The binder covered a mixed surface on the target, a DUF2442 domain-containing protein. The site ran from the N-terminal segment and neighbouring loops, across strands bearing acidic side chains, to helices where leucines lay among charged residues.

Target: MSETLRSLTAVRHLDGHRLALTWGPGEEATVDFAPIVKIPPFRPLADTAVFAEVEVGDWGHSLVWPGEIEIGADSLWLDSLTAWGRDDTRAFLEWRLRNGLSLNGAAEALGLSRRTIAYYSGGRTVPRSILLACKGWDALKAA

Starting design, an 81-residue minibinder: MEELLRRFERKLEAIERFLDIDISEEDYRELLRIYREIRRLYRMVYQGRSFPGGYPLYRLRLNDLVDIYSDIYLKYRDRFQ

All structures and outcomes here were predicted computationally, and none has been tested by experiment.

The first mutant changed glycine 54 to methionine, in the binder's third helix, and predicted affinity was higher. Glycine had made no steady contact, whereas methionine lay against the target's Ser75. That contact may have helped, as may methionine's greater preference for a helix. The mutation was kept.

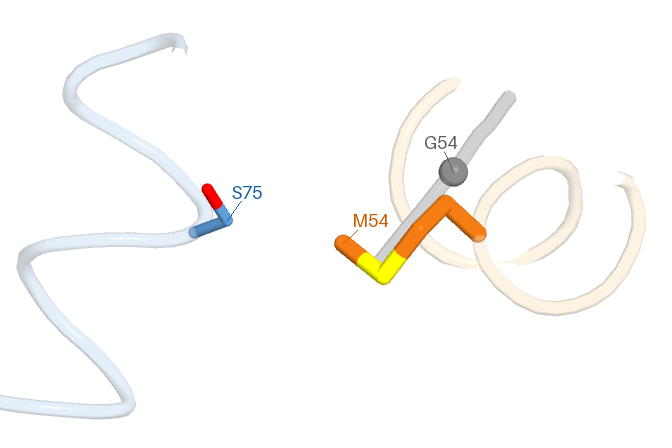
Glycine 54 to methionine beside target Ser75, with the old residue in gray, the new in orange and the target's in blue. Here and below, any dashes link polar atoms that lie close in one sampled model; the text follows the consensus of the predictions, so the two can differ.

Arginine 49 to glutamate, in the loop between the second and third helices, brought a large predicted loss. Arginine had formed a salt bridge with the target's Glu68 and a hydrogen bond to its backbone. With the charge reversed, the binder shifted, and the glutamate bonded to target Trp59 while sitting near another acid, Asp58. Binder Arg43 also lost its salt bridge to target Glu70. This acidic region probably repelled the new carboxylate.

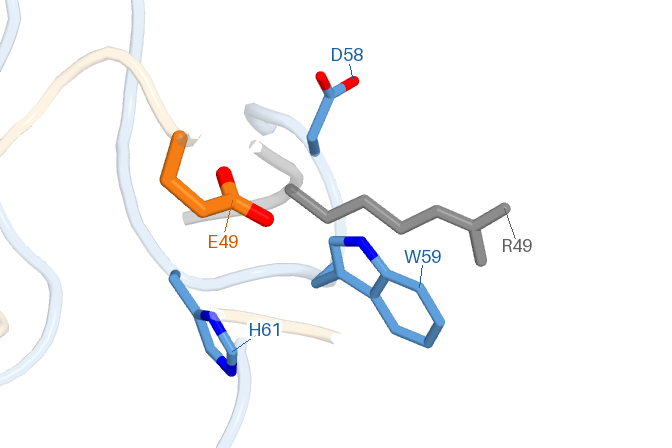
Arginine 49 to glutamate near target Asp58, Trp59 and His61, with the old binder laid onto the new pose.

Leucine 60 to isoleucine, in the third helix, ranked worse. Leucine had rested against the target's Arg96, Leu97, Gly100 and Leu101, and isoleucine no longer reached Arg96. The two side chains are equal in size, so the position of the branch presumably mattered.

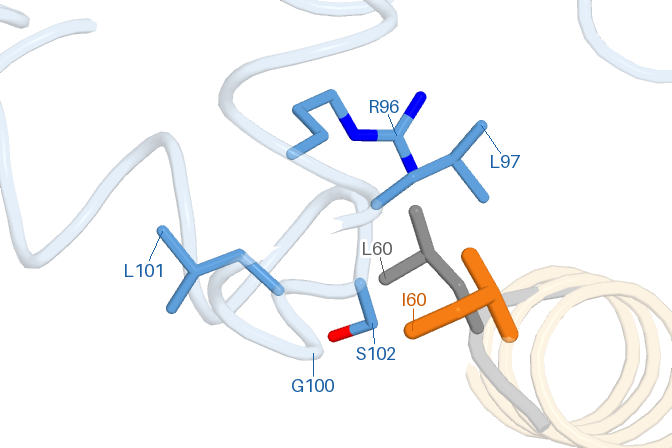
Leucine 60 to isoleucine among target Arg96, Leu97, Gly100 and Leu101.

Leucine 57 to asparagine with aspartate 64 to leucine, both in the third helix, was predicted to be severely damaging. The leucine had covered the target's Asp74 and Ser75, while the aspartate had paired with its Arg96 and bonded to the backbone of Leu103. The mutant could not be placed reliably, and either the lost packing or the lost charge could have been responsible.

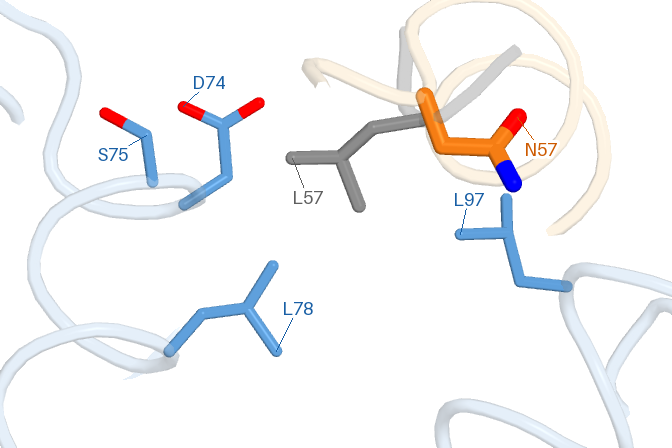
Leucine 57 to asparagine, laid onto the earlier pose, with target Asp74, Ser75, Leu78 and Leu97.

With methionine 54 changed to valine, predicted affinity was much lower. Both side chains touched the target's Ser75, so the contacts did not explain the drop. Valine branches close to the backbone and, like glycine, may have suited this helix less well than methionine.

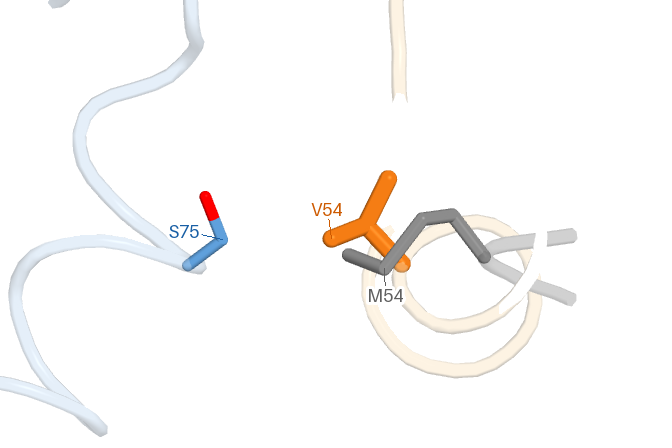
Methionine 54 to valine beside target Ser75.

A mutant combining phenylalanine 51 to glutamine, in the loop, with aspartate 64 to glutamate ranked far worse, and its position on the target was uncertain. The phenylalanine ring had lain on the target's Ile39 and Phe42, a greasy patch ill suited to an amide. Glutamate kept the charge at position 64 but may have been too long to engage both target Arg96 and the Leu103 backbone. The two effects could not be separated.

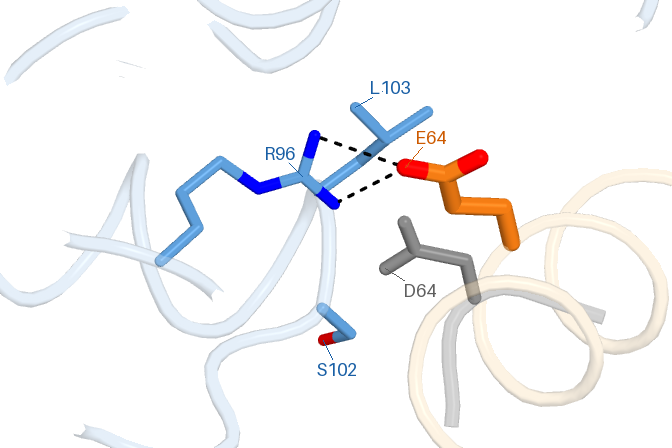
Aspartate 64 to glutamate with target Arg96, Ser102 and Leu103.

Arginine 49 to lysine, tyrosine 58 to isoleucine and leucine 60 to arginine together made the design much less likely to bind, by the model. No dependable arrangement emerged. The tyrosine, in the third helix, had only grazed the target's Asp74. Lysine may have held target Glu68 less well, and the new arginine would have brought positive charge toward target Arg96, but neither could be singled out.

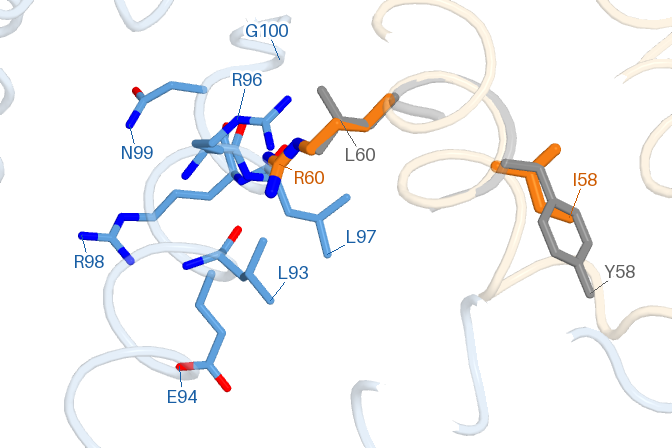
Leucine 60 to arginine and tyrosine 58 to isoleucine, laid onto the earlier pose, near target Leu93, Arg96 and Leu97.

A large predicted loss followed arginine 49 to glutamine with aspartate 64 to serine. These mutations removed the charges that had paired with the target's Glu68 and Arg96, plausibly loosening two separate parts of the interface. The complex was too uncertain for any new contacts to be read.

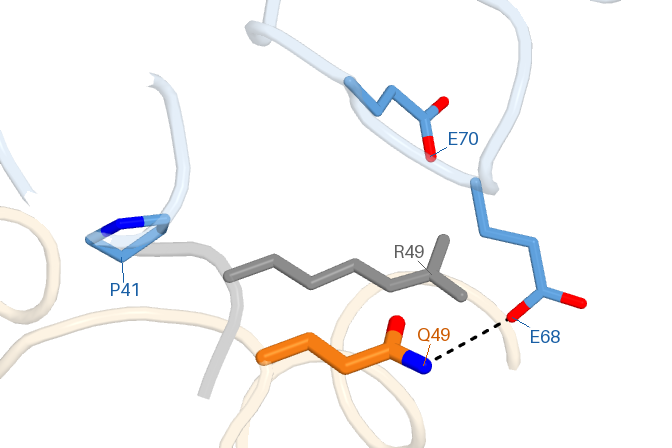
Arginine 49 to glutamine with target Pro41, Glu68 and Glu70.

In the second helix, arginine 40 to methionine with glutamine 47 to arginine gave a predicted gain. Methionine leaned on the target's His61, as arginine had. Glutamine 47 had lacked a steady partner, but its replacement lay along target Glu68 and formed a salt bridge with Glu70. Moving a positive charge toward these acids seemed the likely benefit, although neither mutation was tried alone. Both were carried forward.

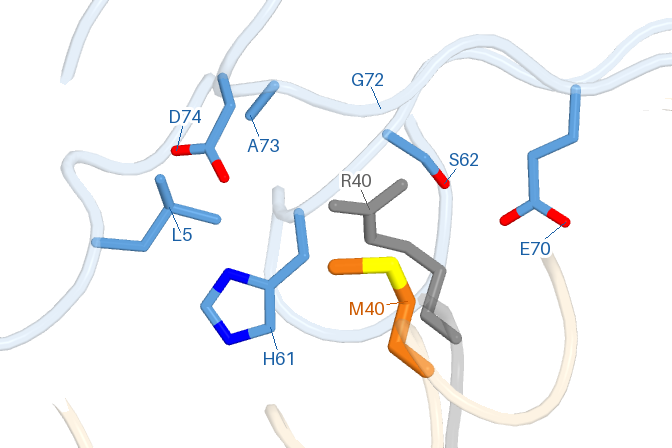
Arginine 40 to methionine among target His61, Ser62, Glu70 and Gly72.

Isoleucine 34 to methionine and glutamate 37 to isoleucine, in the second helix, were combined with arginine 49 to asparagine, and the set was predicted to be advantageous. Position 34 had no steady contact before or after. Isoleucine 37 kept the contact with the target's His61 and added its hydrophobic Leu5. Arginine 49 had by now only skimmed the target, whereas asparagine sat against target Ile69 and hydrogen-bonded to the Glu70 backbone. Elsewhere, binder Met40 reached target Gly72, and binder Arg61 lost its packing against target Asp74. The credit could not be divided, and all three mutations entered the best design so far.

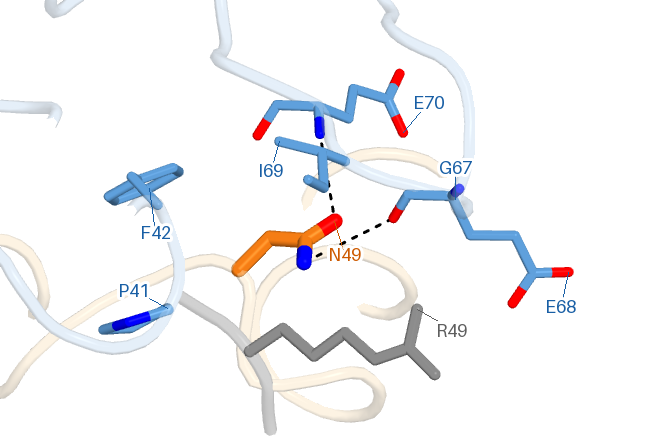
Arginine 49 to asparagine beside target Glu68, Ile69 and Glu70.

Arginine 33 to glutamate in the second helix, serine 50 to valine in the loop and proline 56 to alanine in the third helix left predicted affinity about the same. The arginine's hydrogen bonds to the target's Ser2 and Leu5 backbone gave way to faint contacts. Positions 50 and 56 stayed peripheral, brushing target Pro41 and Phe42, and Leu97, respectively. New contacts elsewhere may have offset the lost bonds. The mutations were not kept.

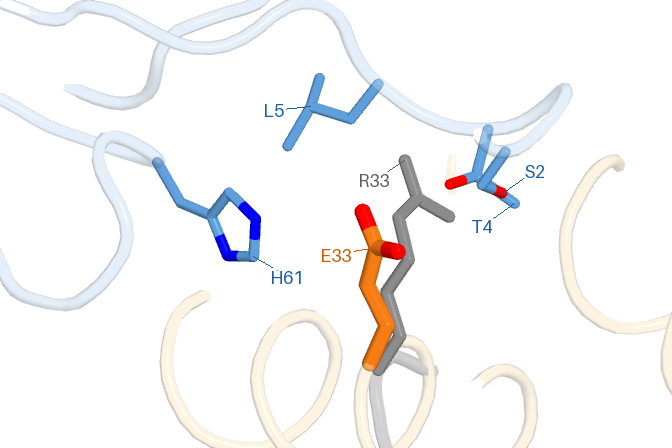
Arginine 33 to glutamate with target Ser2, Thr4, Leu5 and His61.

The mutant carrying arginine 43 to histidine, methionine 54 to glutamine and isoleucine 68 to leucine ranked worse. Histidine, in the second helix, lost the salt bridge to the target's Glu70, while the two third-helix positions made only glancing contacts before and after. Binder Met40, Arg47 and Asn49 also lost packing along the target's strand. The missing salt bridge was a plausible cause, though not an isolated one.

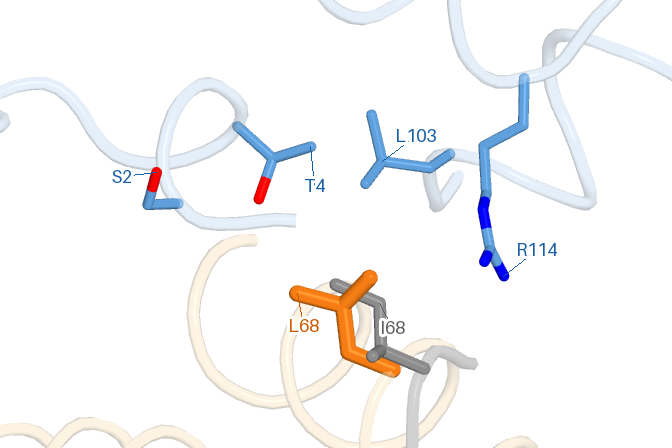
Isoleucine 68 to leucine near target Thr4, Leu103 and Arg114.

Leucine 57 to isoleucine with asparagine 63 to aspartate, both in the third helix, was predicted to be tolerated, with no clear gain. Isoleucine met the same target residues as leucine, namely Asp74, Ser75, Leu78 and Leu97, suggesting that this site accepted either hydrophobic shape. The aspartate made fuller contact with target Ser102. Neither was retained.

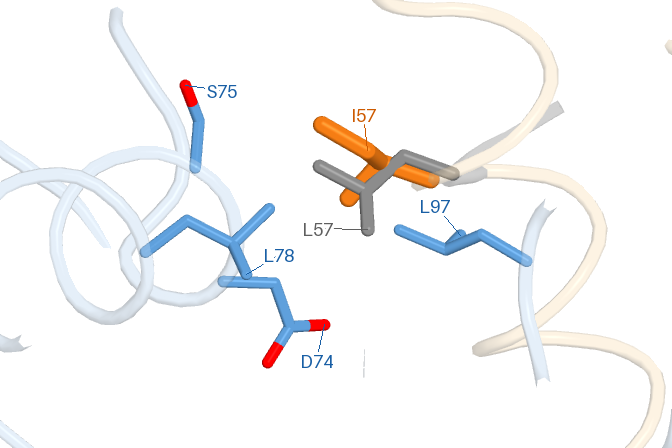
Leucine 57 to isoleucine among target Asp74, Ser75, Leu78 and Leu97.

Arginine 33 to glutamate, on its own, ranked about level with the best design so far and was not adopted. Glutamate traded the hydrogen bonds to the target's Ser2 and Leu5 for bonds to Thr4 and His61, and also touched Trp59. This edge of the site apparently offered partners for either charge.

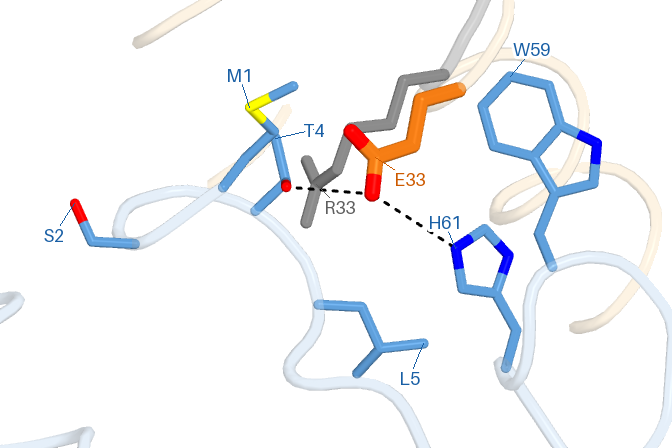
Arginine 33 to glutamate with target Ser2, Thr4, Trp59 and His61.

Asparagine 49 to lysine, methionine 54 to tryptophan and leucine 60 to isoleucine lowered predicted affinity sharply. Lysine bonded to the backbone of the target's Gly67 instead of Glu70, tryptophan found no steady partner, and isoleucine exchanged target Leu101 for Gly100. Binder Met44 also came away from target Glu70, Ile71 and Gly72. Isoleucine 60 had already been unfavourable alone, and the two bulkier residues may have further disturbed the fit along the strand.

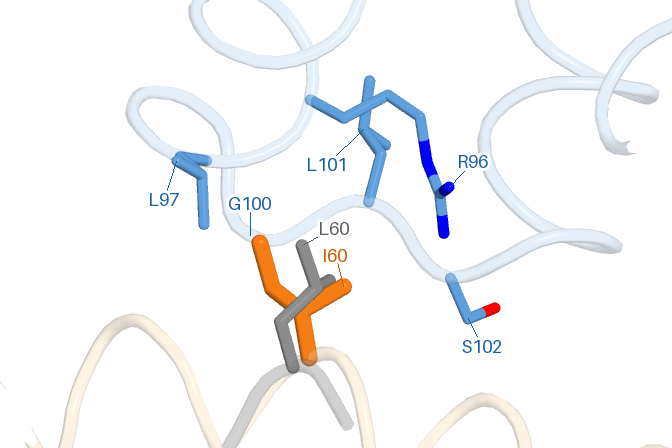
Leucine 60 to isoleucine with target Arg96, Leu97, Gly100 and Leu101.

Serine 50 to valine, by itself, made little difference to predicted affinity. Both side chains merely brushed the target's Pro41 and Phe42, so the added hydrophobic surface probably stayed exposed. Serine remained.

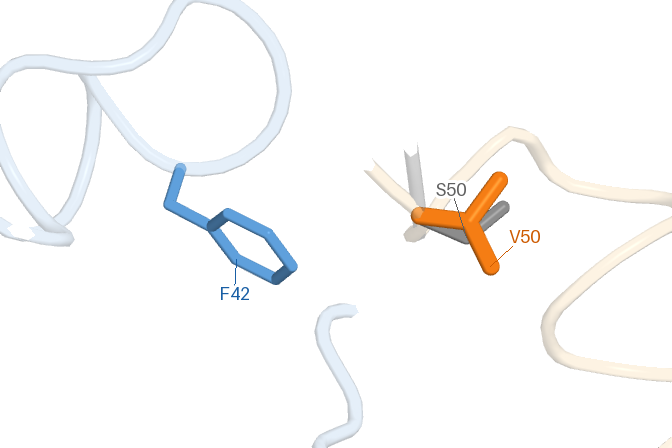
Serine 50 to valine beside target Phe42.

The best design overall came from the tenth mutant. It carried Met34, Ile37, Met40, Arg47, Asn49 and Met54, ranked far better than the start, and had a confidently predicted interface.

Its sequence: MEELLRRFERKLEAIERFLDIDISEEDYRELLRMYRIIRMLYRMVYRGNSFPGMYPLYRLRLNDLVDIYSDIYLKYRDRFQ

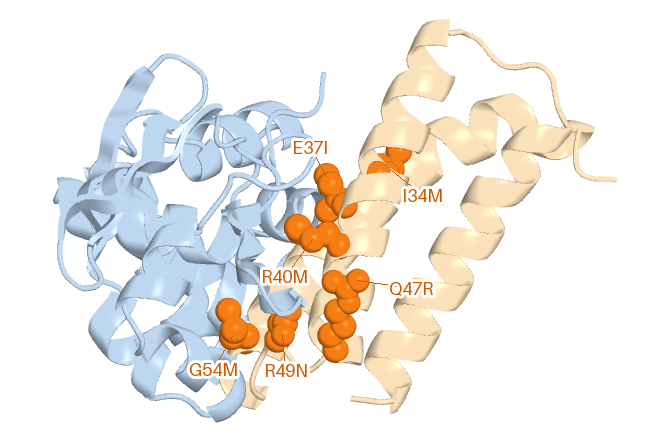
The final complex, with the target in pale blue, the binder in pale orange and the side chains that differ from the start as orange spheres.

Against this target, the predictions favoured a second helix with hydrophobic side chains at 37, 40 and 44, covering the target's Leu5, His61 and Glu70 to Gly72, and arginines at 43 and 47 facing its Glu70 and Glu68. In the loop, they favoured an asparagine at 49 bonding to the strand backbone and an aromatic ring at 51 over target Ile39 and Phe42. The third helix did best with methionine at 54, leucine or isoleucine at 57, leucine at 60, and aspartate at 64 against target Arg96. Binder Arg61, Asp67 and Asp71 supplied polar contacts to target Asp74, Ser102 to Asn104, and Arg114, respectively, but were never varied. Positions 33, 50, 56 and 63 accepted the substitutions tried.

The predictions disfavoured negative charge at 49, valine at 54 and isoleucine at 60. Replacing Arg43 or Asp64, or making 51, 57 or 60 polar, also accompanied predicted losses, although those changes were only seen alongside other mutations.